Researcher: Which surface does this 77-residue minibinder cover on Trichinella zinc finger BED domain-containing protein 5?

Target: MASADAKKKCRQYSQEYLKFGFIPSFSNETMPMCLLCQKVFTNDAMKPSKMKDHLERVHPDKKNKDVDAWYC

Starting binder: SSAERILASEIERLKRVLTEVSDEDERMRLMREIAESIRSRFSEREMKRIAREASPRMRMIINIFISLIRLFLPPPQ

Modeller: A largely hydrophobic one, mostly loops and strands. Binder helix 4 lies across target L18, G21, I23, P24, L35, L36 and the W70–C72 tail. Helix 3 also meets that tail, helix 1 covers target F26, and helix 2 reaches target Q38. All structures and binding effects here are computed, not measured. Residues belong to the binder unless marked as the target's.

Researcher: The first trial is S67L/L71I. In helix 4, S67 hydrogen-bonds to target Y71, while L71 touches target G21, L35 and L36. Taken together, S67→L/L71→I: keep or toss?

Modeller: Either; predicted binding is about the same, so the start remains the current lead. L67 meets target G21, L35 and W70. I71 touches target L36 and K62 but lacks leucine's backbone hydrogen bond to the latter. A gain and a loss may be cancelling.

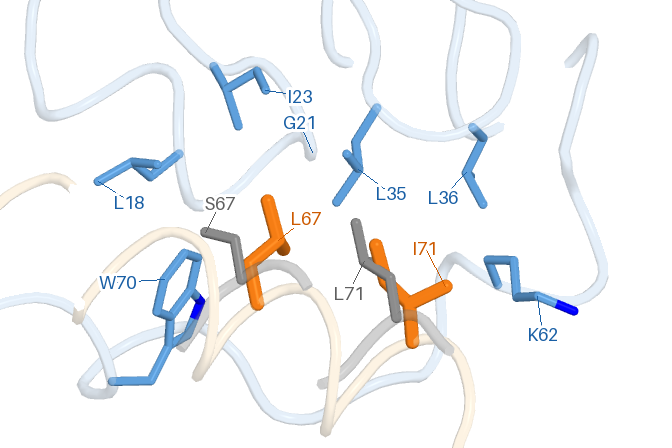
S67→L/L71→I near target G21, L35, L36 and W70, with old side chains gray, new ones orange and target residues blue. Here and below, any dashes link polar atoms that lie close in one sampled model; the text follows the consensus of the predictions, so the two can differ.

Researcher: K48 in helix 3 rests against target W70 and C72, and M60 in helix 4 against target Y13 and P24. Would you expect K48→R/M60→E to destabilise the complex?

Modeller: Yes, it is predicted to be less stable. R48 trades its packing for a hydrogen bond to the target A69 backbone, E60 retains only target P24, and N63 loses its hydrogen bond to target C72. Reduced nonpolar contact at either site could be responsible.

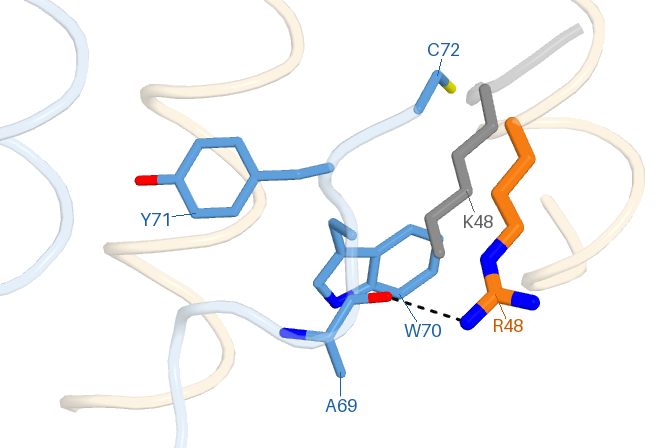
K48→R beside target A69, W70 and C72.

Researcher: N63 in helix 4 nestles among target L18, Y71 and C72, hydrogen-bonding to the last one's backbone. Does N63→R/L71→I, which also replaces the leucine on target L35 and L36, improve on the current lead?

Modeller: No, predicted binding declines sharply. The binder shifts, R63 finds no stable partner, and I71 touches only target G21 and L35. Arginine may be too long for the asparagine's niche, though both mutations could contribute.

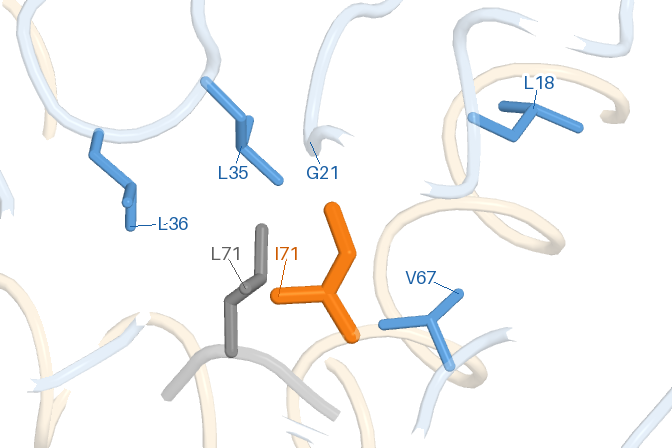
L71→I among target G21, L35 and L36.

Researcher: N63→M/L71→I replaces the same two residues, on the target's tail and leucine pair. Keep or toss?

Modeller: Toss; modelled binding is much worse. The binder again shifts, with M63 against target Q15 and L18, and I71 against target G21 and L36. Methionine cannot reproduce the amide's hydrogen bond, which plausibly loosens the hold on the tail.

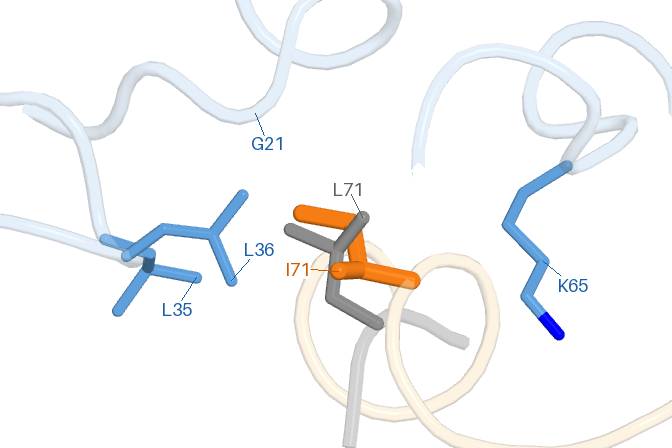
L71→I beside target G21, L35, L36 and K65.

Researcher: Would M60→R/N63→R destabilise the complex, given that M60 covers target Y13 and P24 and N63 holds the tail?

Modeller: Yes, lower stability is expected. Both arginines lie against target E29 in a shifted pose, and R27 loses target Q38. Two long, charged side chains probably suit the original patch poorly.

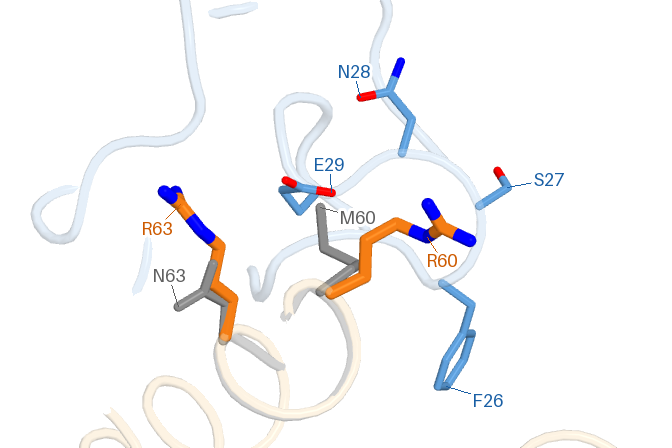
M60→R/N63→R near target F26 through E29, with the old binder superimposed on the new pose.

Researcher: S67→L alone replaces the serine bonded to target Y71. Does it bind better than the current lead?

Modeller: Yes, predicted binding improves, and this becomes the current lead. L67 contacts target G21, L35, V67 and W70, so filling this greasy site apparently outweighs the hydrogen bond. It also suggests that L71→I cancelled the benefit earlier.

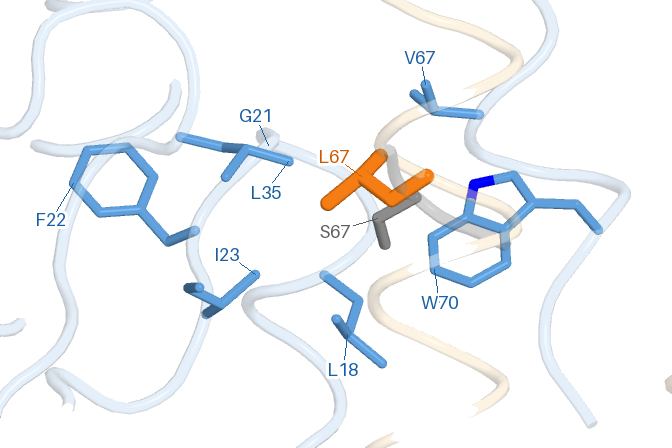
S67→L among target G21, L35, V67 and W70.

Researcher: K15 in helix 1 leans on target F26, and N63 still bonds to target C72. K15→F/N63→T: keep or toss?

Modeller: Toss; the prediction is far worse. No reliable binding arrangement emerges, so contacts cannot explain it. Losing N63 is a plausible cause, but F15 cannot be cleared.

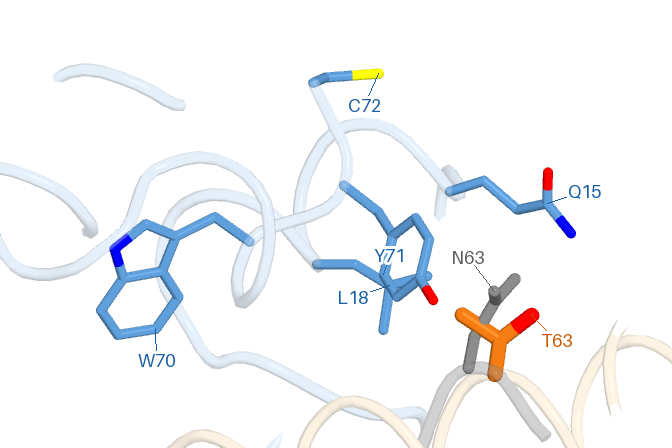
N63→T near target L18, Y71 and C72.

Researcher: K15→E/D23→S changes that lysine on target F26 and a loop residue with no lasting target contact. Would it destabilise the complex?

Modeller: No, the complex is predicted to be more stable, and both mutations carry forward. E15 still touches target F26, S23 makes no lasting contact, and the L73 backbone gains a hydrogen bond to target K65. Altered charge distribution might help, but the contacts credit neither mutation clearly.

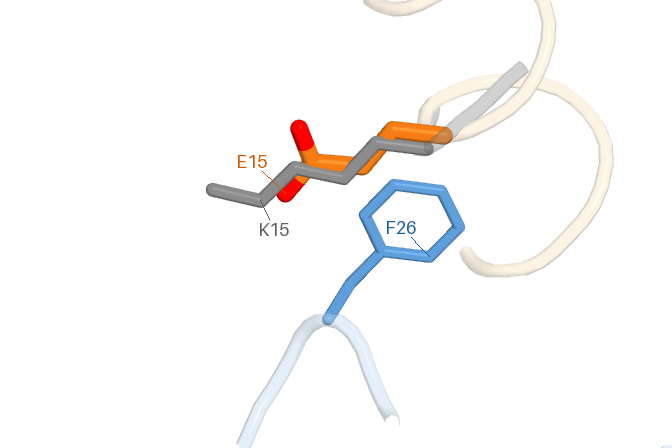
K15→E beside target F26.

Researcher: L67 now touches target G21, L35, V67 and Y71, and L71 touches target L35, L36 and V67. Does L67→F/L71→A improve on the current lead?

Modeller: No, computed binding declines. F67 reaches target L18, L36 and W70, but A71 keeps only the backbone hydrogen bond to target K62. A larger ring seemingly cannot replace the leucine's packing one turn away.

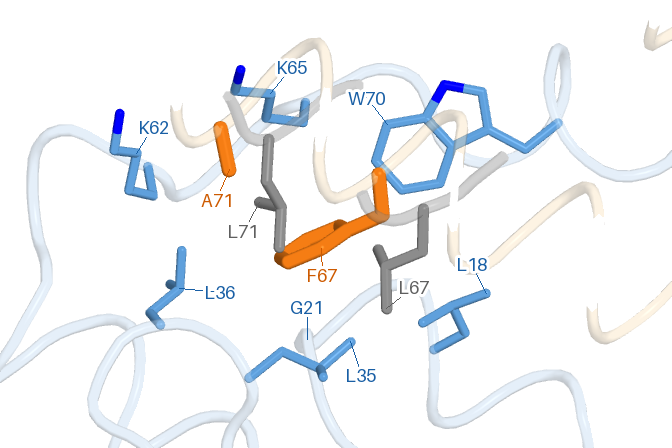
L67→F/L71→A among target L18, L35, L36, K62 and W70.

Researcher: S2 in helix 1 has no stable target partner, while F72 in helix 4 rests on target L36. S2→R/F72→M: keep or toss?

Modeller: Keep; predicted binding improves, and both join the current lead. R2 also lacks a partner, M72 only grazes target L36, and R59 gains contact with target C72. These contacts do not readily explain the gain.

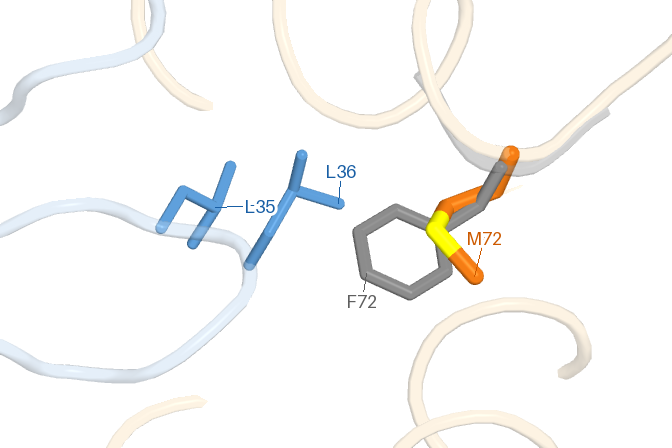
F72→M beside target L35 and L36.

Researcher: In helix 4, R59 lies against target C72, which I62 just brushes. Would you expect R59→Y/I62→W to destabilise the complex?

Modeller: Yes, severely, according to the prediction. Y59 meets target Q15 instead, W62 finds no lasting contact, and E44 and K48 lose their packing against target W70. The bulky rings may disturb how the tail is seated.

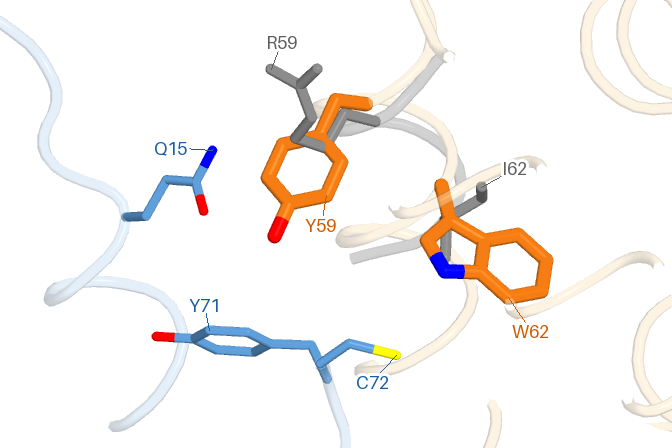
R59→Y/I62→W near target Q15, Y71 and C72.

Researcher: R70 in helix 4 touches target V67 and hydrogen-bonds to the target W70 backbone. Does R70→D bind better than the current lead?

Modeller: No, predicted binding falls steeply. D70 touches target W70 and bonds through its backbone to target K65, while L67 and L71 lose target V67. Aspartate lacks arginine's reach and side-chain hydrogen-bond donors, which probably help hold this loop against the helix.

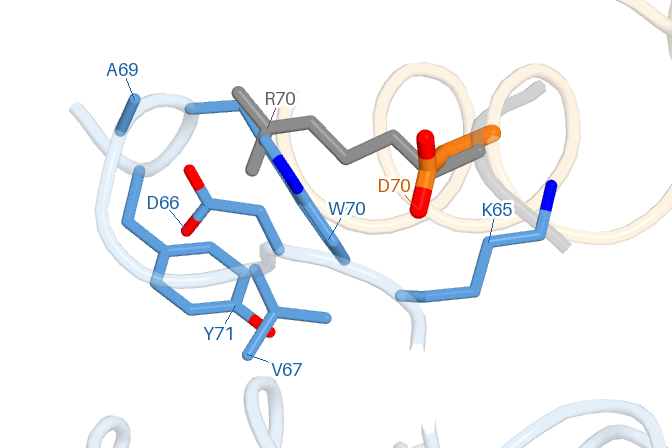
R70→D beside target K65, V67 and W70.

Researcher: E44 in helix 3 touches and hydrogen-bonds to target W70, and I64 in helix 4 sits on target I23. E44→D/I64→V: keep or toss?

Modeller: Either; modelled binding is essentially unchanged, and the current lead stays. Both shorter residues retain their packing partners, so the lost hydrogen bond appears dispensable.

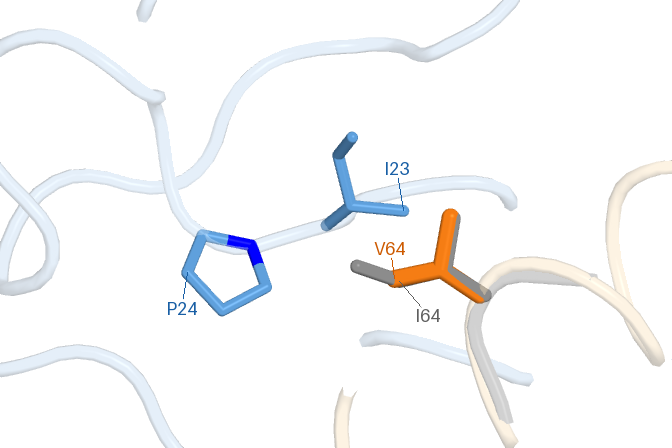
I64→V beside target I23 and P24.

Researcher: E15 contacts target F26, and N63 contacts target L18, Y71 and C72. Would E15→D/N63→T destabilise the complex?

Modeller: Yes, a large loss of stability is predicted. D15 keeps target F26, but T63 retains only target L18, and helix 3 loses packing against the tail. The missing asparagine is again the likelier cause, although it is not changed alone.

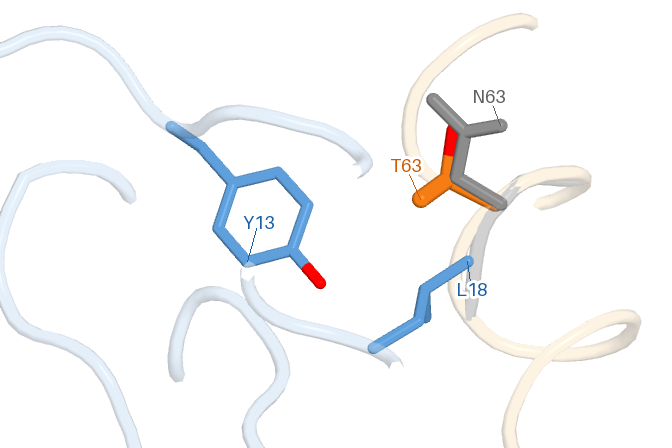
N63→T near target Y13 and L18, with the old binder overlaid on the new pose.

Researcher: In helix 4, L68 meets target L35, and L71 spans target L35, L36 and V67. Does L68→I/L71→F improve on the current lead?

Modeller: No, computed binding is much poorer. I68 keeps target L35, while F71 touches target G21, L36, K62 and K65 but leaves target L35 and V67. Both replacements are hydrophobic, so shape probably matters here.

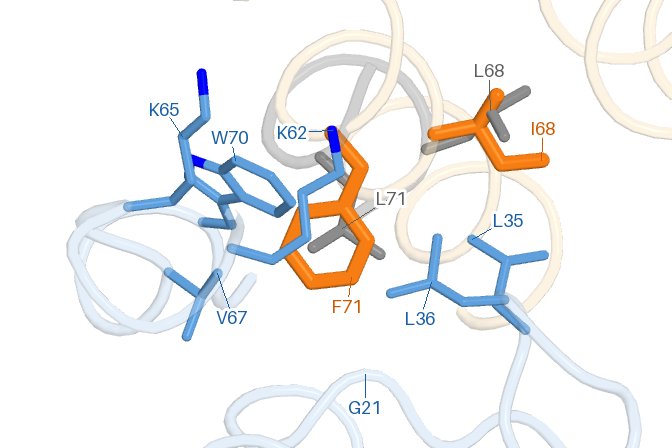
L68→I/L71→F among target G21, L35, L36, K62 and K65.

Researcher: E15→R/L71→I replaces the glutamate on target F26 and that same spanning leucine. Keep or toss?

Modeller: Toss; predicted binding worsens. R15 still meets target F26, but I71 packs against target L36 alone, keeping its backbone bond. Isoleucine's branching near the backbone may fit poorly, and the charge reversal could also contribute.

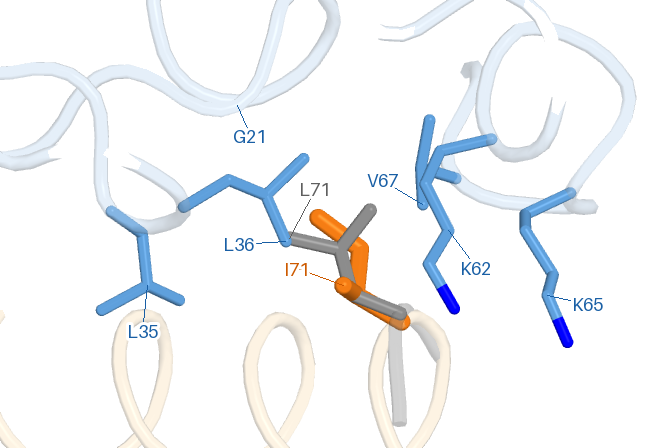
L71→I near target L35, L36, K62 and V67.

Researcher: M60 now bridges target L18 and P24, and M72 skims target L36. Would M60→T/M72→F destabilise the complex?

Modeller: Yes, it is expected to be less stable. F72 regains fuller contact with target L36, but T60 reaches only target P24. Threonine may be too short, and restoring phenylalanine may undo part of an earlier gain.

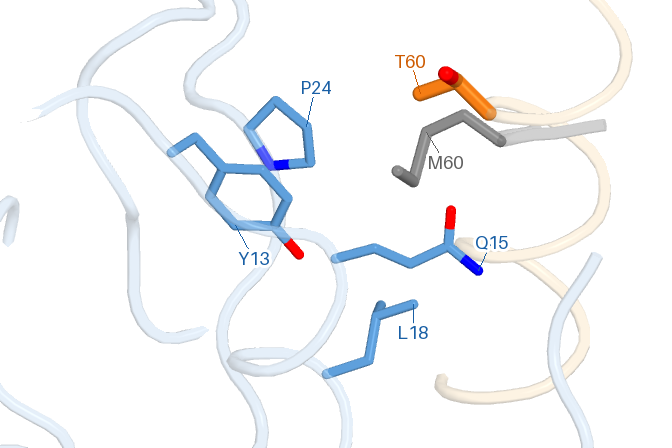
M60→T near target Y13, L18 and P24.

Researcher: Which design ranks best overall?

Modeller: The one carrying S2→R/K15→E/D23→S/S67→L/F72→M. It is predicted to bind far better than the start, with a confidently modelled interface.

Its sequence: SRAERILASEIERLERVLTEVSSEDERMRLMREIAESIRSRFSEREMKRIAREASPRMRMIINIFILLIRLMLPPPQ

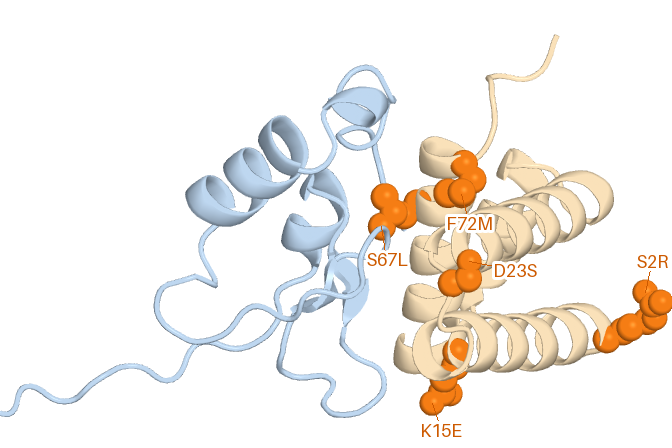
The whole final complex, with the target pale blue, the binder pale orange and side chains that differ from the start as orange spheres.

Researcher: What does this target want from a binder?

Modeller: The predictions favor a closely fitted hydrophobic face on helix 4: leucines at 67, 68 and 71 around target L35, and methionine at 60 across target L18 and P24. They also favor N63 and R70 as hydrogen-bond partners for the backbone of the target's tail. The evidence is cleanest for 67 and 70, which were changed alone.

Around that core, E44 and K48 flank target W70, I11 and E15 cover target F26, and R27 bonds to target Q38. Slightly shorter residues appear tolerated at 44 and 64, while R2, E15, S23 and M72 are supported only in pairs.

The predictions argue against aspartate at 70 and, from paired mutations, against replacing N63 or L71, putting charged or short polar residues at 60, or adding bulky aromatics at 59 and 62.